Designing a minibinder against RpfG

How does a small protein grip a surface that is partly oily and partly charged? Hydrocarbon side chains gain from being buried together, but charged groups give up water reluctantly and need partners in return. That is the problem posed by a largely helical site on RpfG, a cyclic di-GMP phosphodiesterase response regulator from Clostridia.

Here is the target: MVDLILKHHEWWDGRGYPLQIKAEDIPLKCRLLAIADAYDAMTSERPYRRAMSHVQAVAELRHHAGTQFDPYLVEKFLQVISNST

And here is our starting binder, 92 residues long: MRKLSAPKYITLLVRALAKNNEEGAEAIYDLLMGKISAEEFEEKISDPEVAKKARESMREIGKDLGLSEEESDEVYEEAKKKIIEIFERRNQ

In silico complex, binder last:
């Protein structure tokens, strides 16, 4: 993979790629984009694949909080985009 | 132009501010994490260089979504309004 924005493929728990850095060592822009890109990808229509509902996408983000995604940032993001105030 | 959902507006704003924009990424992160007020956030993203990069990024994102440049600019402004309103209400 030669994608120069590779750090938003880094996972919070260090199991991502290519650098396998973790937690606060991952630049904040990468942590932000990981969450926002994932939500957008899950909720976008594709030619041969239906978009997930908002509820399904929220559940996916929560299930991967603490592994793929920054768990604290996920909760703040979800508070903003959901009805939780 | 056709209205987007609030979650979509917010998601697009985060993408636009964080993409290739260190100050934009810091501003939206600080807002989400509660480190700055909506007023401070608005001041930070109104910086000419930050605003220029964010609008350019939103136009690129909008192109992939089939939006005109005018529609993308409208999406950016509406997304800013929505997130500021959300965080201003939290201060009441």
């Amino acid at each position: 993979m030669v994608d120069l924005i590779l750090k938003h493929h880094e996972w919070w728990d260090g199991r991502g790629y290519p650098l396998q850095i973790k937690a606060e060592d991952i630049p904040l822009k990468c942590r932000l984009l990981a969450i926002a890109d994932a939500y957008d990808a899950m909720t976008s229509e594709r030619p041969y694949r239906r978009a997930m509902s908002h509820v399904q996408a929220v559940a996916e983000l929560r299930h991967h909080a603490g592994t793929q995604f920054d768990p604290y940032l996920v909760e703040k993001f979800l508070q903003v985009i959901s009805n939780s105030t | 132009m056709r209205k987007l959902s609030a979650p979509k507006y917010i998601t697009l704003l985060v993408r636009a501010l964080a993409k290739n924009n260190e100050e934009g990424a810091e501003a939206i992160y600080d807002l989400l994490m509660g480190k700055i007020s909506a007023e401070e956030f608005e001041e930070k993203i109104s910086d000419p260089e930050v605003a220029k990069k964010a609008r350019e990024s939103m136009r690129e994102i909008g192109k992939d979504l089939g939006l005109s440049e005018e529609e993308s600019d409208e999406v950016y402004e509406e997304a800013k309004k929505k997130i500021i309103e959300i965080f201003e209400r939290r201060n009441q």

Every structure and binding outcome we discuss is a computational estimate, and none has been measured. Each round mutates the incumbent, the best design so far.

Round 1. We begin with I10T/I28R. Binder I10, in helix 1, rests on target V80 and I81, and binder I28, in helix 2, on target L32. With these mutations, the binder is predicted to hold the target far less firmly. No reliable pose emerges, plausibly because two oily contacts have become polar at once. We keep the starting design.

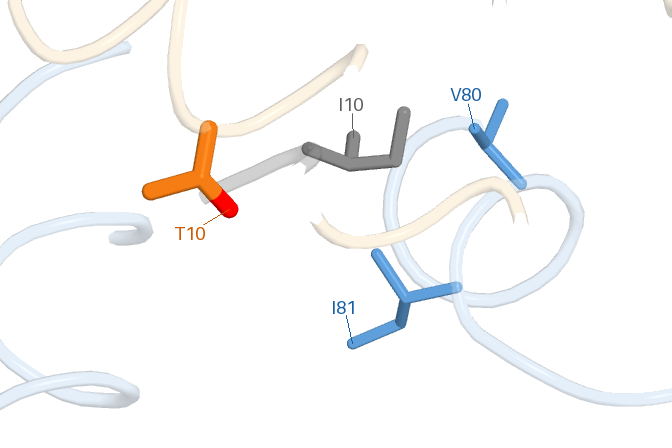
I10T, laid onto the earlier design's pose near target V80 and I81, with the old side chain gray, the new one orange and target residues blue. Throughout, dashed lines are the polar contacts of just the one model drawn; the text counts only contacts that most of the models share.

Round 2. Next is E22D/I86V. Binder E22, in helix 2, forms a salt bridge with target K29, while binder I86, in helix 5, only grazes target V80. Relative to the incumbent, the pair is predicted to favor complex formation. D22 keeps the bridge, and V86 settles against target V80, N83 and S84. Shorter side chains may allow a closer fit, though we cannot divide the credit. Both mutations go forward.

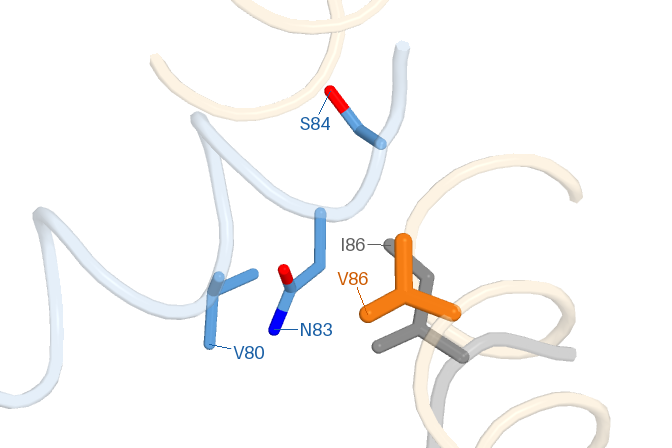
I86V, with target V80, N83 and S84.

Round 3. Now consider P7Y/A18K, both in helix 1. Binder P7 touches target Y39, H54, I81 and T85, and binder A18 nestles among target K29, L32 and L33. The binder is expected to bind much less tightly, and has no dependable pose. A lysine at 18 could be crowded by the leucines and repelled by K29, although the tyrosine may contribute.

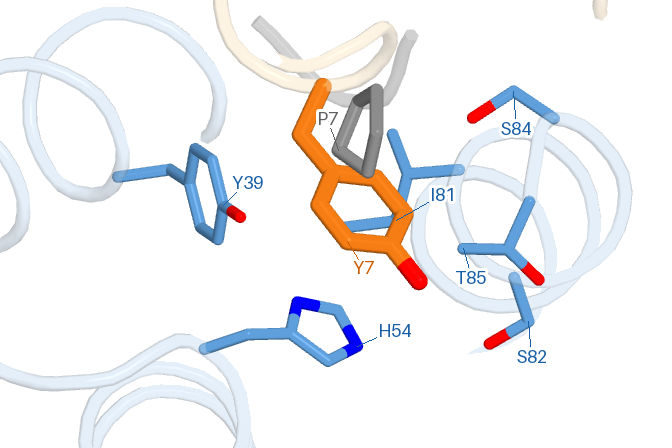
P7Y, with target Y39, H54, I81, S82, S84 and T85.

Round 4. In helix 2 we try A25Y/I28L, where the alanine meets target K29 and the isoleucine target L32. The predicted consequence is greatly weakened binding. Y25 hydrogen-bonds to the target backbone at K29 and L33, but binder L28 has no lasting contact, and helix 1 loses some packing. Perhaps the ring shifts the whole binder.

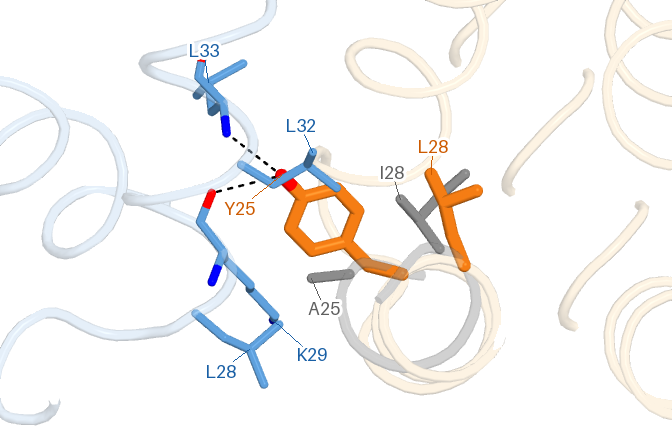
A25Y/I28L, with target L28, K29, L32 and L33.

Round 5. I10Q/A25Y changes the isoleucine on target V80 and I81 and the alanine beside target K29. In the model, this hurts binding badly. Q10 scarcely reaches its partners. Y25 again hydrogen-bonds to the target backbone, while binder A18 loses target K29 and L32. New hydrogen bonds, it seems, need not repay disturbed packing.

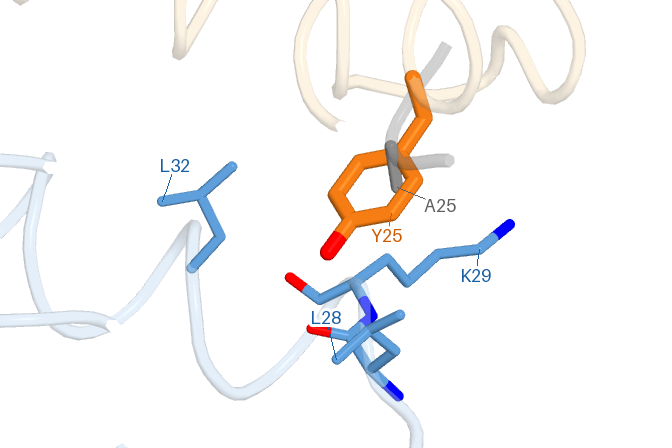
A25Y, with target L28, K29 and L32.

Round 6. P7A/E26R replaces the proline against target Y39, H54, I81 and T85, and a helix 2 glutamate that skims target L28. The computed association is on par with the incumbent's, so the incumbent stays. A7 retains Y39 and gains a backbone hydrogen bond to target S84, while R26 stays peripheral. The proline ring appears dispensable.

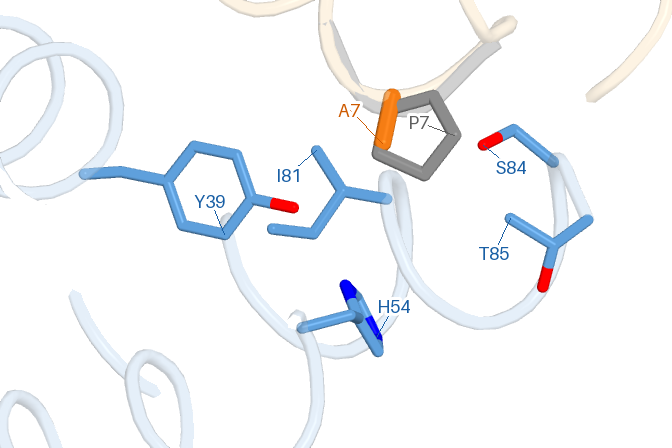
P7A, with target Y39, H54, I81, S84 and T85.

Round 7. Take L12M/A25L. Binder L12 brushes target D40, and binder A25 lies on target K29. The modelled binder holds the target about as firmly. M12 makes no stable contact, and L25 reaches target L28 as well as K29, while binder A18 and I28 lose some packing. Position 25 apparently accommodates leucine, with no net gain.

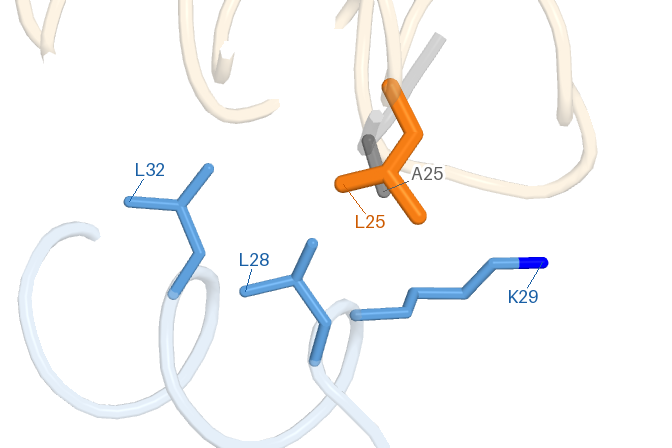
A25L, with target L28, K29 and L32.

Round 8. In A18K/F87W, we change the alanine among target K29, L32 and L33, and a helix 5 phenylalanine on target V80. Against the incumbent, the pair seems to strongly disfavor complex formation, with no trustworthy pose predicted. Lysine at 18 is shared with round 3, making it the likelier cause, but tryptophan is not cleared.

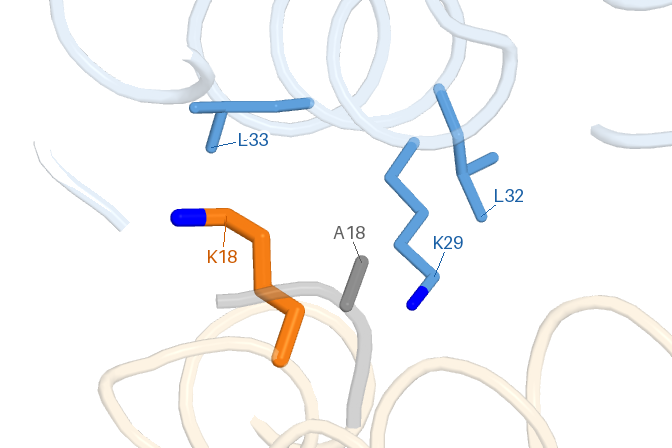
A18K, with target K29, L32 and L33.

Round 9. I10A/D22Y alters the packing partner of target V80 and I81 and the salt-bridge partner of target K29. We expect the binder to bind far less tightly. A10 is only just in reach of the target, and Y22 finds no regular partner. Lost burial, lost charge pairing or both could be responsible.

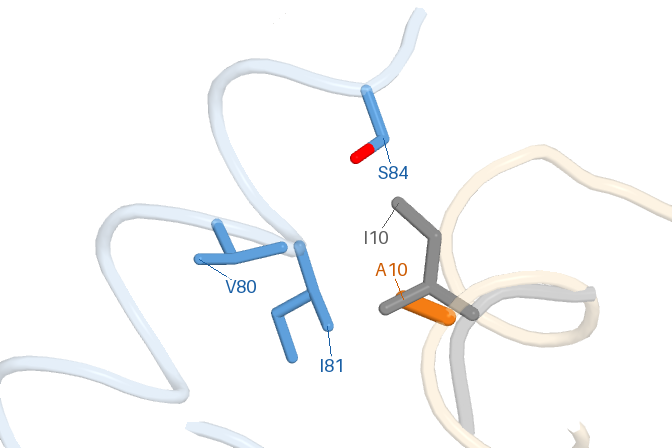
I10A, with target V80, I81 and S84.

Round 10. We come to V14K/L32H. Binder V14, in helix 1, sits against target L32, A36 and F77, and binder L32, in helix 2, against target V80. The computed consequence is severely weakened binding. The pose is too uncertain to read, but burying polar groups against these nonpolar neighbors is probably costly.

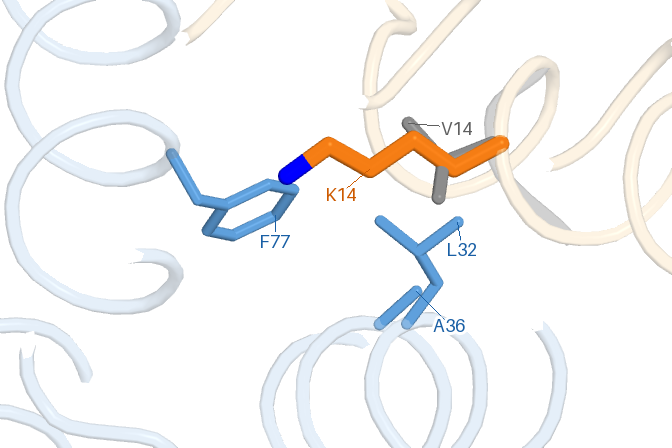
V14K, laid onto the earlier design's pose, with target L32, A36 and F77.

Round 11. With E26F/I28M, we revisit the glutamate at the fringe of target L28 and the isoleucine on target L32. The change is predicted to be roughly neutral for binding. F26 now leans on target L28, and M28 preserves the contact with target L32. Position 28 seems to accept another oily side chain, and the extra packing at 26 brings no evident reward.

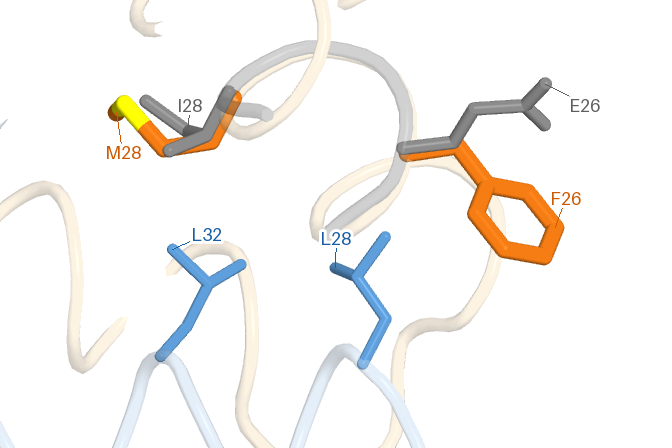
I28M and E26F, with target L28 and L32.

Round 12. A18Y/M33E replaces the alanine facing target K29, L32 and L33, and a helix 2 methionine lying along target K76. The predicted association is heavily disfavored relative to the incumbent's, and no credible pose results. A glutamate might in principle pair with K76, but crowding at 18 or lost methionine packing may outweigh that.

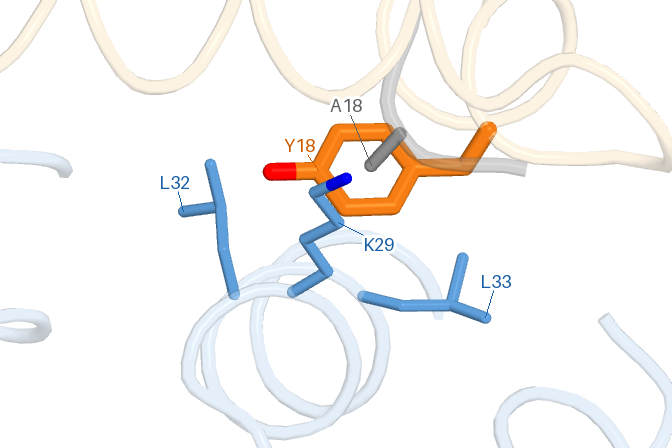
A18Y, with target K29, L32 and L33.

Round 13. What about R15A/I28L? Binder R15, in helix 1, bridges to target D37 and D40 and lies against L33 and A36, while binder I28 touches target L32. The binder is predicted to hold the target just about as firmly. A15 gives up both salt bridges, binder L28 keeps the packing, and helix 2 gains contacts. Exposed bridges may be worth little when water competes for the charges. With leucine tolerated here, A25Y becomes the main suspect in round 4.

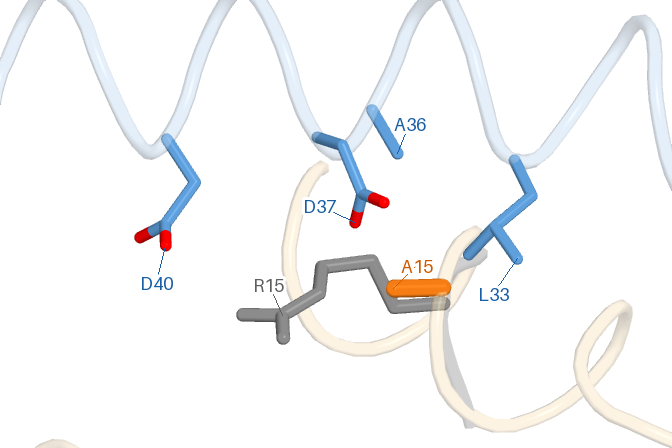
R15A, with target L33, A36, D37 and D40.

Round 14. I10L/R90L changes the isoleucine on target V80 and I81 and a helix 5 arginine with no settled target contact. Compared with the incumbent, the model has this pair disfavoring complex formation. L10 keeps both partners and adds target S84, and L90 meets target N83, but binder P7, V14 and I83 each lose a contact. Shape may matter at 10 as well as oiliness, though R90L could share the blame.

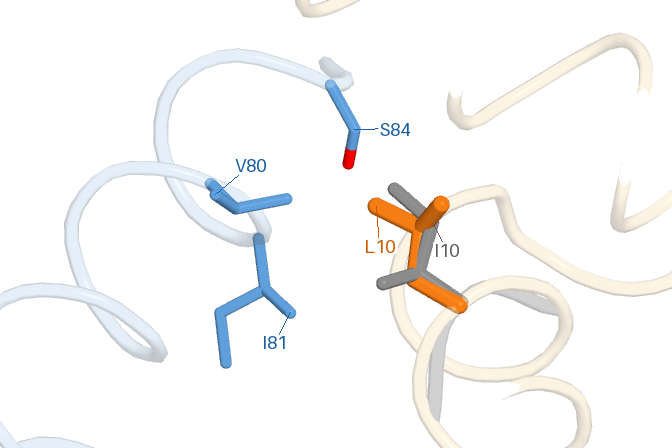
I10L, with target V80, I81 and S84.

Round 15. Next, A18Y/K19L alters the alanine among target K29, L32 and L33, and the adjoining loop lysine, which just reaches target L33. The binder is expected to bind much less tightly. Y18 keeps those neighbors and adds target L4, and L19 grazes target M1, but binder T11 and R15 lose packing. As with the other large side chains at 18, bulk may be pushing helix 1 out of place.

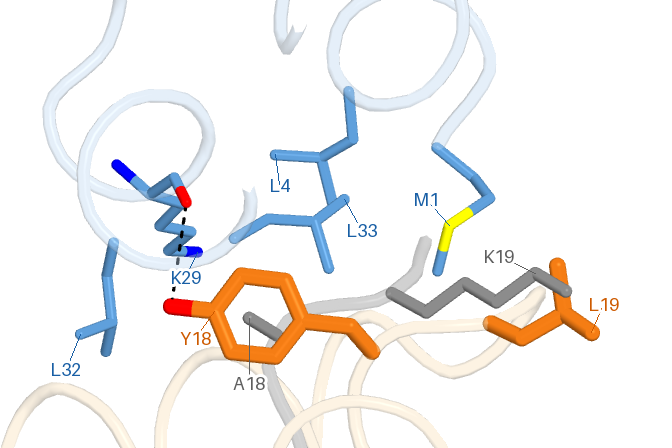
A18Y/K19L, with target M1, L4, K29, L32 and L33.

Round 16. In E26N/Y29H, both in helix 2, the glutamate skims target L28 and the tyrosine covers target L28 and L73. The predicted consequence is essentially preserved binding. N26 remains marginal, and H29 keeps only target L28. Binder M33 picks up target Y72 and L73, which may compensate.

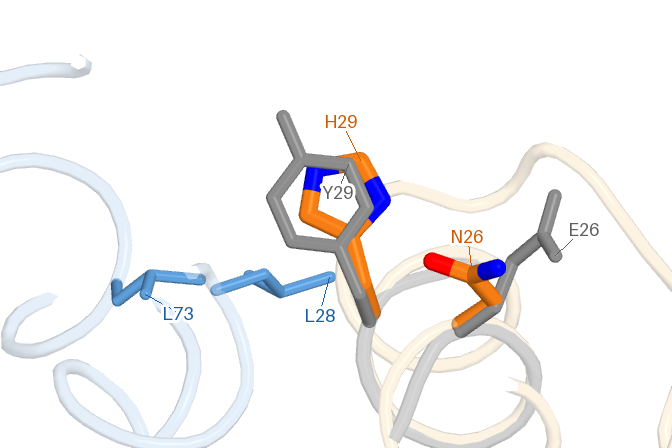
Y29H and E26N, with target L28 and L73.

Round 17. R15Y/N20Q changes the arginine paired with target D37 and D40, and a loop asparagine without a consistent partner. This change hurts predicted binding. Y15 touches only target L33, and Q20 stays free. Since alanine was tolerated at 15, lost bridges alone are an unlikely explanation. The ring may fit poorly beside the aspartates, or the loop mutation may matter.

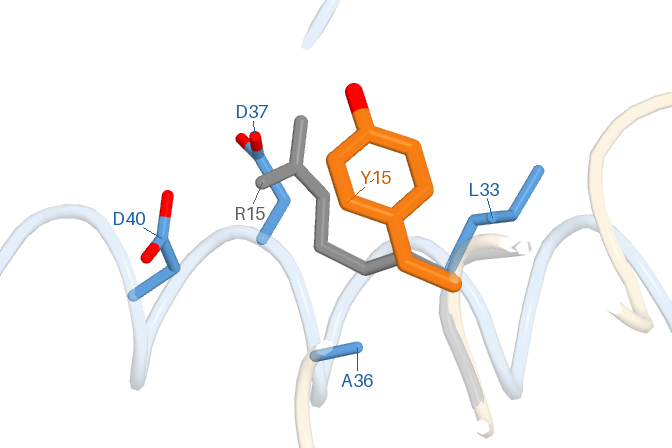
R15Y, with target L33, A36, D37 and D40.

Round 18. Now we try P7K/I83L. Binder P7 contacts target Y39, H54, I81 and T85, and binder I83 contacts target V80. The computed association is favored over the incumbent's. K7 lies along H54 and I81 and hydrogen-bonds to the I81 backbone, binder A6 gains target T85, and L83 hardly meets V80. Lysine's hydrocarbon stem and polar tip plausibly suit this helix end, though its effect is not isolated. Both mutations go forward.

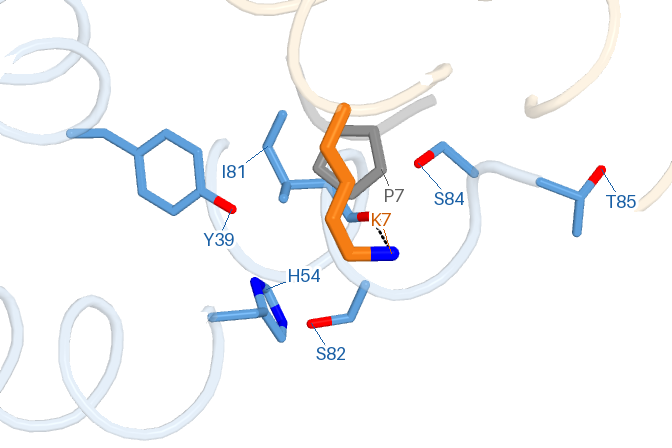
P7K, with target Y39, H54, I81, S82, S84 and T85.

Round 19. A6E/R15K changes the helix 1 alanine on target S84 and T85, and the arginine bridging to target D37 and D40. The modelled binder holds the target about as firmly, so the incumbent stays. K15 keeps both bridges, and E6 adds hydrogen bonds to the T85 backbone. Packing lost at binder T11 and A18 may offset these additions.

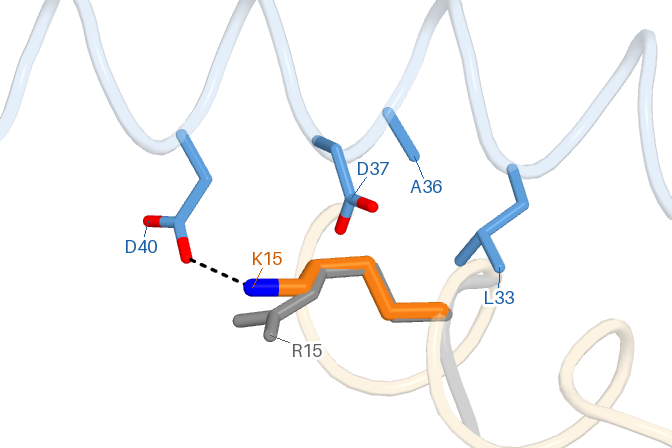
R15K, with target L33, A36, D37 and D40.

The best design overall is therefore that of round 18, carrying P7K/E22D/I83L/I86V. Its interface is confidently modelled, and it is predicted to bind more tightly than the starting design.

Its sequence is: MRKLSAKKYITLLVRALAKNNDEGAEAIYDLLMGKISAEEFEEKISDPEVAKKARESMREIGKDLGLSEEESDEVYEEAKKKLIEVFERRNQ

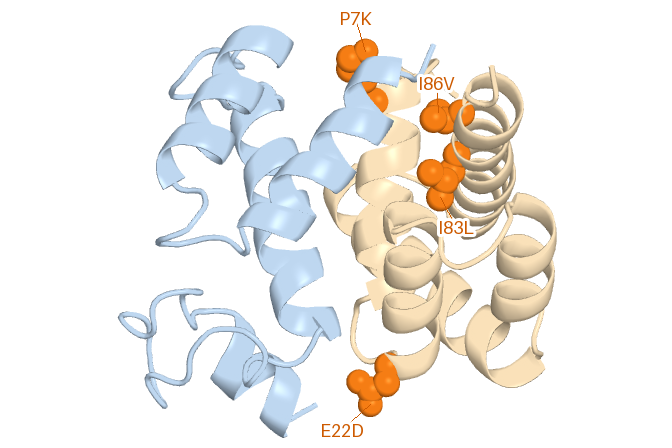
The whole final complex, with the target pale blue, the binder pale orange and side chains that differ from the start as orange spheres.

So what does this target want? With the caution that mutations always came in pairs, the predictions favor a closely fitted nonpolar center: binder isoleucine at 10 against target V80 and I81, valine at 14 against target A36, alanine at 18 among target K29, L32 and L33, and an oily side chain at 28 against target L32. Binder L32 and F87, never varied with a good outcome, help cover target V80.

Around that center, the predictions favor binder lysine at 7 reaching the target I81 backbone, aspartate at 22 paired with target K29, and a compact valine at 86. Binder position 26 is permissive, and 15 accepts arginine, lysine or alanine. What they suggest avoiding is polar or charged groups in the center, bulk at 18, and tyrosine at 25 or probably 15, even when a larger residue offers new contacts.